What a nanobody needs to hold the helix-and-tail face of an SMI1/KNR4 family protein

The binder covers a mostly greasy patch where a late helix, two strands and the C-terminal tail of the target meet, with acidic and polar side chains along one edge. The target is an SMI1/KNR4 family protein from Rhodobacterales, and the binder is a nanobody. Every structure here is modelled and every binding effect is a computed forecast, not something measured at the bench. Residues in both chains are numbered sequentially, so the nanobody numbers are not from an antibody scheme.

Target sequence: MTDYEWNSFYSTAAPGEAPEDIAAVEAQLGVSFPEALRKGYLASGHASIFKGGKDCSYAVTGPANQGGREVGFFQNLEPLEGIPREASDLREWVDDVYERDIPDVIPFAGLGGGGWVCLNYQNDPTRANPEIWEFDQNGISFADSFRKVADSFDHLIEMLVDRETLKKLGFR

Starting nanobody: QVQLQESGGGLVQAGGSLRLSCAVSGIDISRGQNYWYRQAPGKQRELVAIILSGGLAGYADSAKGRFTISRDNTKNTVYLQMDNLKPEDTAVYYCNAGGLFGDYWGQGTQVTVSS

A model of the two together, with the target as the first chain:
């Protein structure tokens, strides 16, 4: 089985979160985080996923987005303590701008270029096995902004490709 | 156990075509990306083509416009269609099924393009 690693873009990484702090945020949100995500927070407060020592991107699914973006740059995790507020703020913004409701959508990492990578629990009654979606702040409609990326967190990790390879092949 | 088997290589005249296949067992190729690499004698292995999990394809400059990567998820098989072949395409071609930071490689198939 091939491994990925949680690591930091910074030379001095933030310390990992305490397990009880992770559990407190999970309880506040009424969800269980994917195990791989929990490991990321245990490893560092600003971790990201690396493959071969290189930062990674995932393929954008569906029709071309507003700018013709073909890949999403997965950035570092959002600060754990801020996640509940970020989820509430995103939900409110989506309602204000698009007159849509996205309950149980949890932004957990930055999306390069603006936006978030999100856990989507909307269709998961167990509240433990979320899909992975992106919210692209540059979208011109709800459908252009809010798109499914992966069936699960493990599937997201499987999809990741190092950004250097993608740039060499001309992916946007 | 994951296994990849390339086939479809052989000897072809310049300007000709070949279709390589990579039959994969033990993993679902639709979940990740798939690669074709090649290695000519005395040269480093080079990436030729990638197909991303969503089906979007990318190509090295030497392959653009001549090669097409594709896959059939129902057969769990990756293909490389090679058209307008040139002597410099002569190499051993390897498929790779990428996944969770891991590589699964085939044994390779020889492609020889004569002038």
């Amino acid at each position: 089985m091939t491994d990925y690693e949680w690591n930091s873009f910074y030379s001095t990484a933030a310390p990992g979160e305490a397990p009880e702090d992770i559990a407190a945020v999970e309880a506040q949100l009424g969800v269980s985080f994917p195990e791989a995500l929990r490991k990321g927070y245990l490893a560092s407060g600003h971790a990201s996923i690396f493959k071969g020592g290189k930062d990674c991107s995932y393929a954008v699914t569906g029709p071309a987005n507003q700018g013709g973006r073909e890949v999403g740059f997965f950035q570092n995790l959002e600060p754990l303590e801020g996640i509940p507020r970020e989820a509430s703020d995103l939900r409110e913004w989506v309602d204000d701008v698009y007159e849509r409701d996205i309950p149980d959508v949890i932004p957990f990492a930055g999306l390069g270029g603006g936006g978030w990578v999100c856990l989507n629990y909307q269709n998961d009654p167990t509240r433990a096995n979320p899909e992975i979606w992106e919210f692209d702040q540059n979208g011109i409609s709800f459908a252009d902004s809010f798109r499914k990326v992966a069936d699960s967190f493990d599937h997201l990790i499987e999809m990741l490709v190092d950004r250097e390879t993608l740039k060499k092949l001309g992916f946007r | 156990q994951v296994q990849l088997q390339e086939s479809g290589g052989g000897l072809v005249q310049a300007g000709g075509s070949l279709r390589l296949s990579c039959a994969v067992s033990g993993i679902d190729i639709s979940r990740g990306q798939n690669y074709w690499y090649r290695q000519a004698p005395g040269k480093q292995r080079e990436l030729v083509a990638i197909i991303l999990s969503g089906g979007l394809a990318g190509y090295a400059d030497s392959a653009k416009g001549r090669f097409t990567i594709s896959r059939d998820n129902t057969k769990n098989t990756v293909y490389l269609q090679m058209d307008n072949l040139k002597p410099e395409d002569t190499a051993v071609y390897y498929c790779n099924a990428g996944g969770l930071f891991g590589d699964y490689w085939g044994q390779g198939t020889q492609v020889t393009v004569s002038s």

In the starting model, the nanobody's CDR1 works the polar edge: Arg31 pairs with the target's Glu158 and His155, and Gln33 reaches the backbone of Leu160. CDR2 supplies the grease, with Ile50, Leu52 and Leu56 against target residues such as Val161, Leu166, Leu169 and Phe171. In CDR3, Leu100 rests on Ile157 and Glu158. Each variant below is compared with the parent, meaning the best design so far.

1. The first variant is S30T+Q33L+G54N, two mutations in CDR1 and one in CDR2. The modelled interaction gets much weaker, so the starting design stays the parent. Its Gln33 side chain hydrogen-bonds to the backbone of Leu160 and lies against Val161, while Ser30 has no steady contact and Gly54 only grazes Ala59. The variant has no reliable modelled placement, so its new contacts can't be read. Leucine cannot make that hydrogen bond, which may be part of the loss.

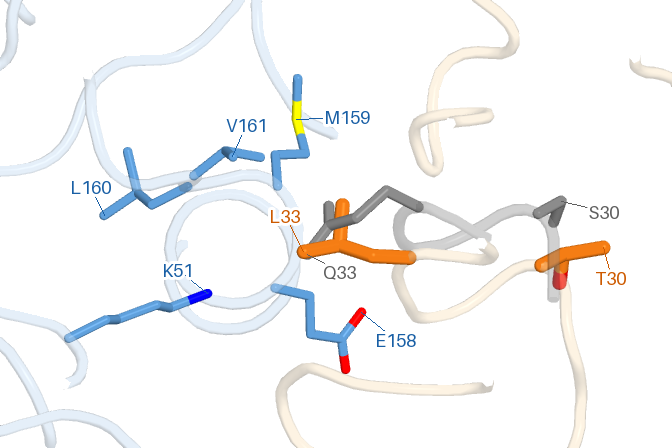
Close-up of Q33L and S30T, with the old side chains gray, the new ones orange and the target's Lys51, Glu158, Met159, Leu160 and Val161 blue. In every panel, a dashed line is a polar contact in that particular model; the discussion ignores those that don't recur across predictions.

2. Next comes R31L+I50S+F101T, one mutation in each CDR. The modelled interaction gets much weaker and the parent is kept. Arg31 forms a salt bridge with the target's Glu158, and its backbone hydrogen-bonds to His155. Ile50 sits among Val161, Leu169 and Phe171; Phe101 touches nothing steadily. The likely problem is swapped chemistry: an uncharged side chain facing an acid, and a small polar one facing grease. The variant's own pose is too uncertain to confirm it.

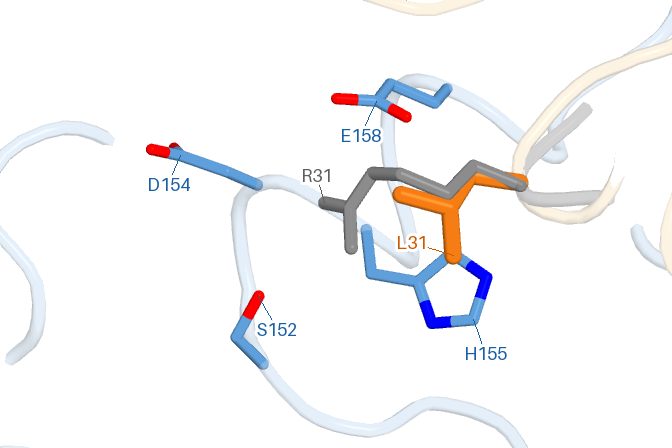
Close-up of R31L, with the variant laid onto the earlier design's pose, near the target's Ser152, Asp154, His155 and Glu158.

3. R31Q+I50A+L100F again touches all three CDRs. The modelled interaction stays about level, and the parent is not replaced. Gln31 loses the salt bridge and merely grazes Asp151 and His155, and Ala50 keeps only Leu169. Phe100, however, spreads over Tyr4, Ile49, Lys51, Ile157, Glu158 and Leu160. The whole pose shifts, and Ser53 picks up a hydrogen bond to His155 while Leu52 lets go of Ala59 and Leu166. The larger aromatic ring probably offsets some of what is lost elsewhere.

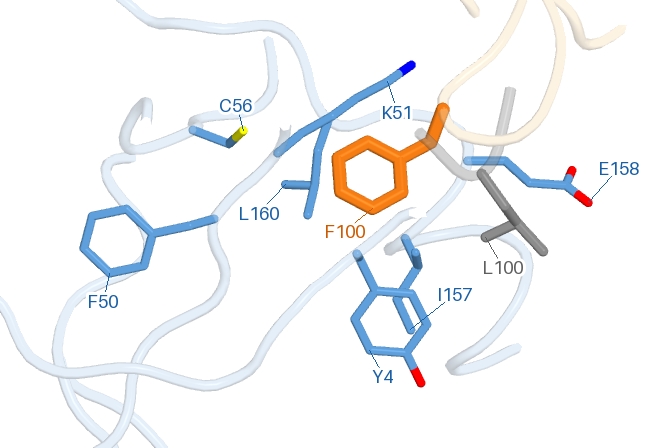
Close-up of L100F near the target's Tyr4, Phe50, Lys51, Cys56, Ile157, Glu158 and Leu160.

4. I50T+L52Q changes two neighbouring CDR2 residues. The modelled interaction gets much weaker, and the parent stands. Ile50 covers Val161, Leu169 and Phe171, while Leu52 covers Ala59, Leu166 and Phe171, so together they form the center of the greasy contact. No dependable pose emerges for the variant. Putting two polar side chains against this hydrophobic surface is a plausible cause, though the pair can't be separated.

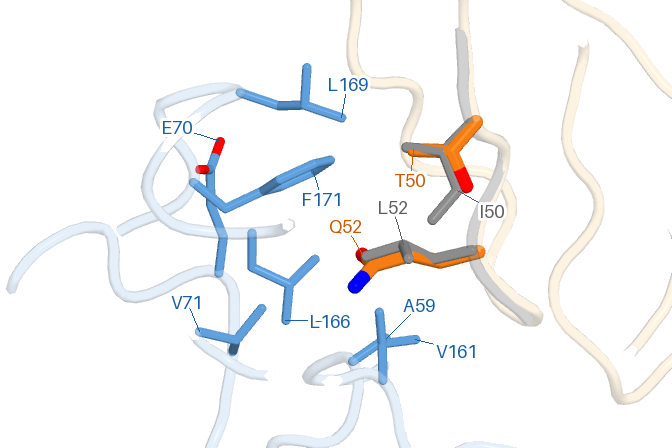
Close-up of L52Q and I50T, with the variant laid onto the earlier design's pose, near the target's Ala59, Glu70, Val71, Val161, Leu166, Leu169 and Phe171.

5. L56E+L100Y pairs a CDR2 mutation with one in CDR3. This too is much weaker in the model, so nothing carries forward. Leu56 lies against the target's Glu70 and Phe171, and Leu100 against Ile157 and Glu158. A glutamate at 56 would bring negative charge towards Glu70, which probably hurts. What Tyr100 does is unclear, because the variant is not placed with confidence.

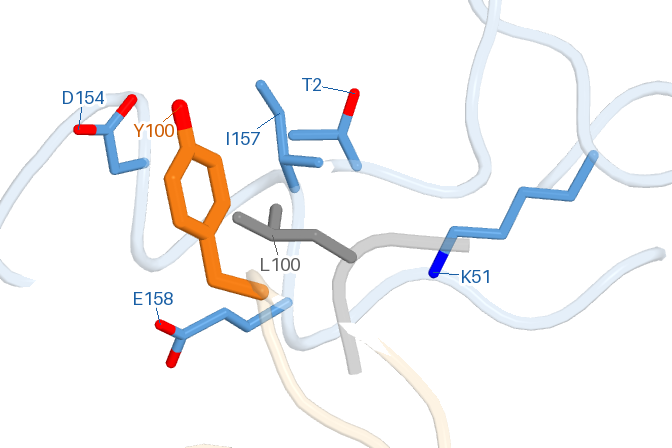
Close-up of L100Y near the target's Thr2, Lys51, Asp154, Ile157 and Glu158.

6. Y59D+G99R+Y104I alters the end of CDR2 and two CDR3 positions. The modelled interaction gets much weaker; the parent remains. These are quiet places in the parent: Tyr59 brushes Leu169, Gly99 brushes Glu158, and Tyr104 has no steady contact. Arg99 might have been expected to suit Glu158, yet any such benefit doesn't rescue the variant. An acid beside the greasy Leu169 is one possible fault, but the contacts don't settle it.

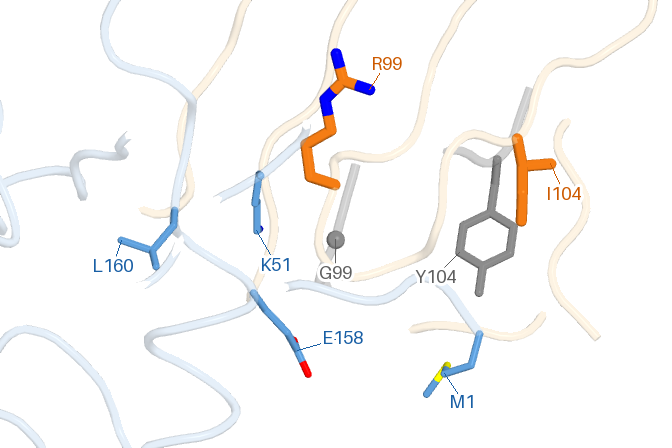
Close-up of G99R and Y104I, with the variant laid onto the earlier design's pose, near the target's Met1, Lys51, Glu158 and Leu160.

7. Y35N+L100D+D103N takes one residue from CDR1 and two from CDR3. Again the modelled interaction is much weaker, and the parent is unchanged. Leu100 is the main contact among the three, resting on Ile157 and Glu158; Tyr35 only skims Val161, and Asp103 has no steady partner. Aspartate at 100 would place a negative charge near the target's own acid, a likely source of repulsion. The model offers no trustworthy pose to check this.

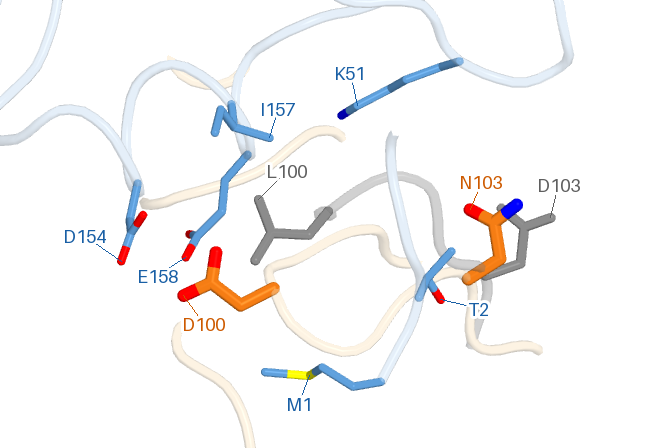
Close-up of L100D and D103N, with the variant laid onto the earlier design's pose, near the target's Met1, Thr2, Lys51, Asp154, Ile157 and Glu158.

8. R31S+Y59F is a smaller set, one mutation in CDR1 and one in CDR2. The modelled interaction gets weaker, plainly but not as drastically as in some other variants, and the parent holds its place. Arg31 carries the salt bridge to Glu158, whereas Tyr59 makes only slight contact with Leu169. Serine is short and uncharged, so it can't replace that salt bridge, which may account for the drop. The new pose is uncertain, and Y59F could also contribute.

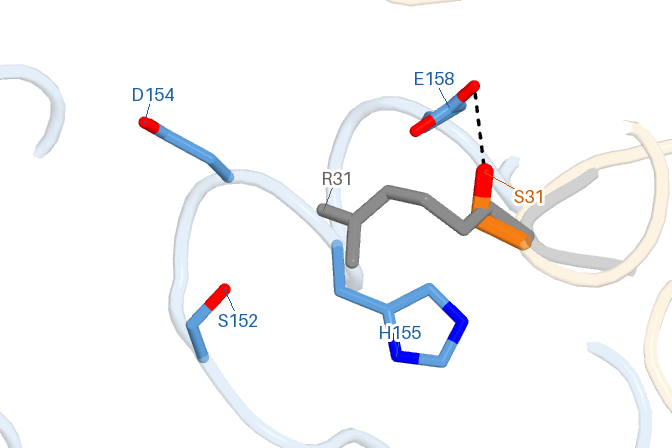
Close-up of R31S near the target's Ser152, Asp154, His155 and Glu158.

9. S53I+G58F+L100T puts two bulkier residues in CDR2 and a smaller, more polar one in CDR3. The modelled interaction gets much weaker, leaving the parent in place. Ser53 sits on Met159, Gly58 skirts Leu169 and Phe171, and Leu100 meets Ile157 and Glu158. Adding a large ring where a glycine sits close to the target may cause crowding. With no firm pose, the three effects can't be told apart.

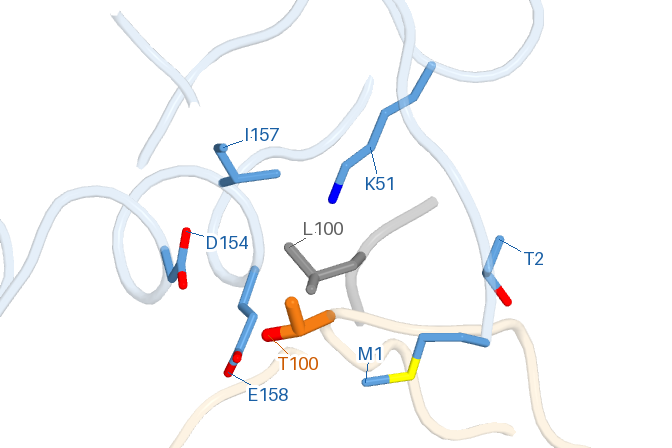
Close-up of L100T, with the variant laid onto the earlier design's pose, near the target's Met1, Thr2, Lys51, Asp154, Ile157 and Glu158.

10. Y35V+L52I+S53R combines a CDR1 mutation with two adjacent ones in CDR2. It comes out much weaker in the model and is dropped. Leu52 fills the space around Ala59, Leu166 and Phe171, and Ser53 rests on Met159. L52I preserves the greasy character, so S53R looks the more disruptive on paper: a long, charged side chain replaces a small one beside Met159. That remains a guess, since the pose is unreliable.

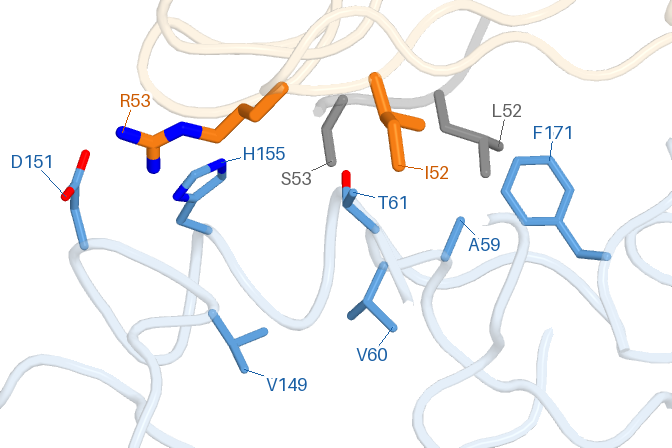
Close-up of L52I and S53R near the target's Ala59, Val60, Thr61, Val149, Asp151, His155 and Phe171.

11. S53R+F101Y+Y104L brings back arginine at 53, now with two CDR3 mutations. The modelled interaction gets much weaker once more, and the parent survives. Phe101 and Tyr104 have no steady target contact, so Ser53, against Met159, is the only one of the three at work in the interface. The size and charge of Arg53 are again a reasonable suspect, though the CDR3 changes could act indirectly and the variant's pose is unresolved.

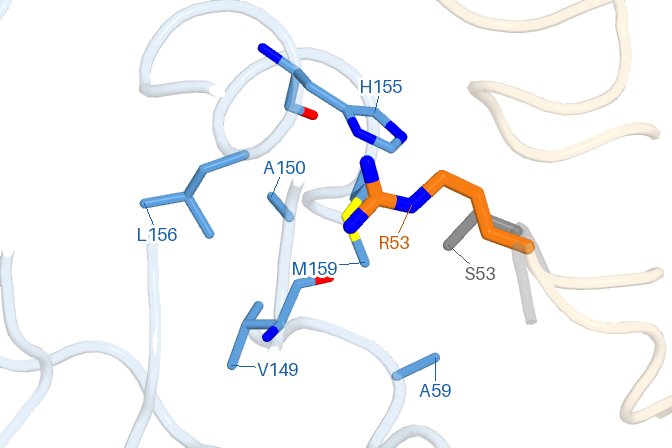
Close-up of S53R, with the variant laid onto the earlier design's pose, near the target's Ala59, Val149, Ala150, His155, Leu156 and Met159.

12. G54N+G99Y+F101S changes one CDR2 residue and two in CDR3. The modelled interaction gets stronger, and this variant becomes the new parent. Gly54 had only grazed Ala59; Asn54 now lies against it, and its side chain hydrogen-bonds to the backbone of Val60. Tyr99 settles on Glu158, Ser101 stays out of contact, and Gln33 switches its hydrogen bond from the backbone of Leu160 to that of Glu158. Real side chains in place of two glycines probably help, but the credit is shared.

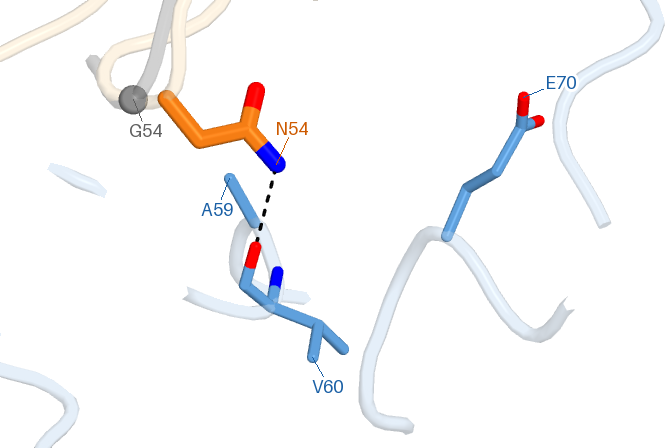
Close-up of G54N near the target's Ala59, Val60 and Glu70.

13. L52Y+Y99D tests one CDR2 position and the newly changed CDR3 position. The modelled interaction gets much weaker, so the parent from variant 12 stays. Tyr52 actually gathers contacts, touching Tyr58, Ala59, Met159, Val161 and Leu166 and hydrogen-bonding to the backbone of Met159. Asp99, however, loses Glu158, and Asn54 comes away from Ala59. Like charges at 99 and Glu158 may repel, but the contacts don't fully explain so large a fall.

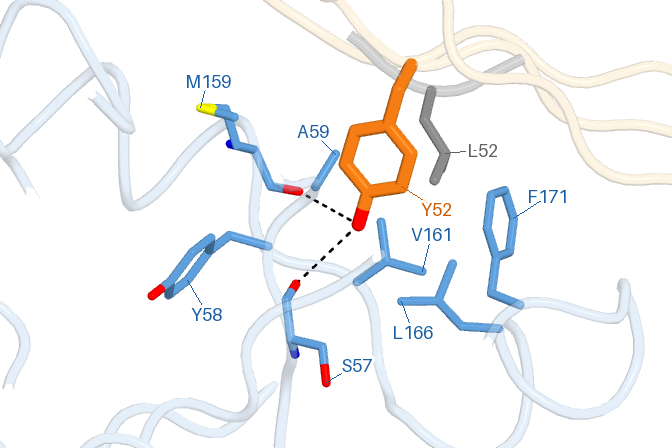
Close-up of L52Y near the target's Ser57, Tyr58, Ala59, Met159, Val161, Leu166 and Phe171.

14. L52Y+L56Y turns two CDR2 leucines into tyrosines. The modelled interaction gets much weaker, and the parent is retained. Leu52 covers Ala59, Leu166 and Phe171, while Leu56 lies on Glu70. Two larger, more polar side chains may not fit the space that the leucines fill. The variant has no settled pose, so this can't be checked, nor can the two be ranked.

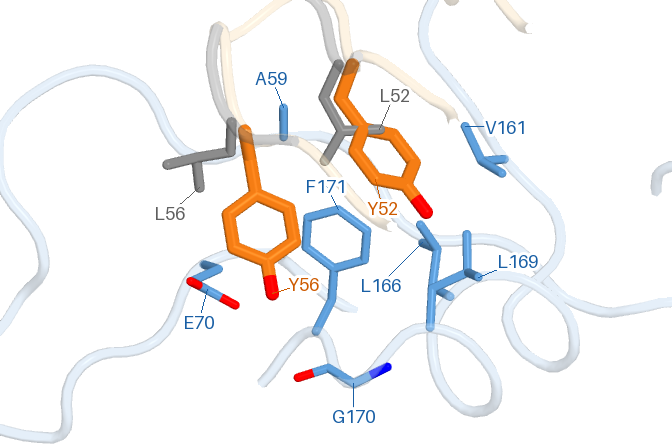
Close-up of L52Y and L56Y, with the variant laid onto the earlier design's pose, near the target's Ala59, Glu70, Val161, Leu166, Leu169, Gly170 and Phe171.

15. R31H+Y59G+L100N spans all three CDRs. The modelled interaction gets much weaker, and the parent is still the design from variant 12. There, Arg31 keeps its salt bridge to Glu158, and Leu100 touches Tyr4, Asp154, Ile157 and Glu158; Tyr59 only skims Leu169. Histidine is a weaker positive charge than arginine, so the pairing with Glu158 probably suffers. The other two mutations may matter as much, and the uncertain pose doesn't say.

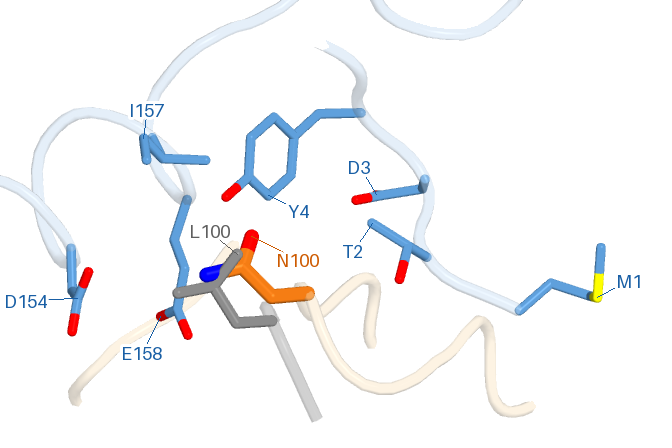
Close-up of L100N near the target's Met1, Thr2, Asp3, Tyr4, Asp154, Ile157 and Glu158.

16. D28S+N96Y changes one residue in CDR1 and one at the start of CDR3. The modelled interaction gets stronger, and the variant replaces the parent. Residue 28 has no steady contact before or after, whereas Tyr96 now covers the target's Met1, which Asn96 did not reach. Leu56 also gains Arg69, the backbones of Tyr59 and Leu169 hydrogen-bond, and Leu100 gives up Ile157. An aromatic ring on a greasy methionine is a sensible partial explanation, though D28S isn't isolated.

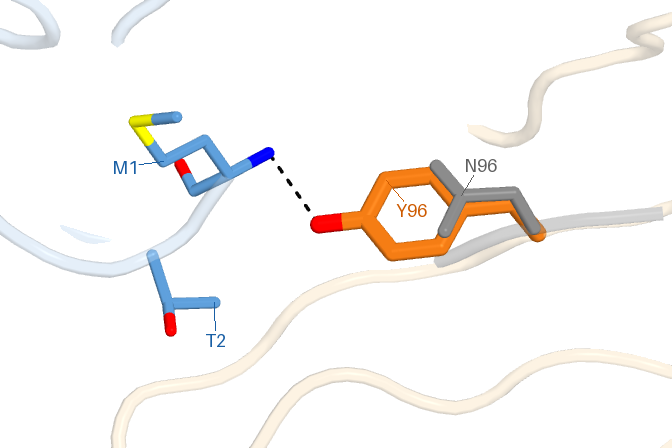
Close-up of N96Y near the target's Met1 and Thr2.

The overall best is therefore variant 16, which carries D28S+G54N+N96Y+G99Y+F101S relative to the start. Its modelled interaction is much stronger than the starting design's, with moderate confidence in the predicted interface.

Final nanobody: QVQLQESGGGLVQAGGSLRLSCAVSGISISRGQNYWYRQAPGKQRELVAIILSNGLAGYADSAKGRFTISRDNTKNTVYLQMDNLKPEDTAVYYCYAGYLSGDYWGQGTQVTVSS

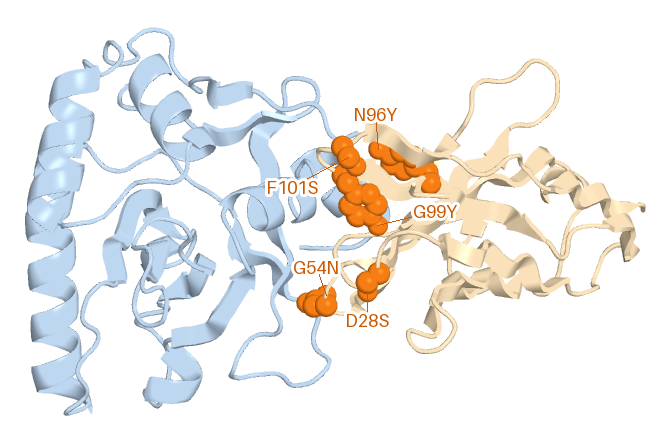
The whole final complex, with the target pale blue, the binder pale orange and the side chains that differ from the start shown as orange spheres.

What does this target want from a binder? The predictions favor a greasy CDR2 center: Ile50, Leu52 and Leu56 facing Ala59, Val161, Leu166, Leu169 and Phe171. Polar replacements at 50 and 52 appear only in much weaker variants, while alanine at 50 appears in one that holds level. Even isoleucine or tyrosine at 52 came with large losses, so shape may matter as well as grease.

At the acidic edge, keep arginine at 31 for Glu158. Leucine, serine and histidine there all accompany losses, and glutamine at best accompanies a draw. Keep glutamine at 33 for its hydrogen bond to the target's backbone, and something small at 53, where isoleucine and arginine both fared badly in company. Position 100 favors a hydrophobic side chain: leucine is best supported and phenylalanine tolerable, while tyrosine, threonine, asparagine and aspartate all sit in much weaker variants.

Around that core, asparagine at 54 and tyrosines at 96 and 99 add useful contacts in the model, although asparagine at 54 didn't save variant 1. Avoid new acids near Glu70, Asp154 and Glu158, since every variant that introduced one in CDR2 or CDR3 came out much weaker. No mutation was tried alone, so treat these as well-grounded leanings, not proof about any single residue.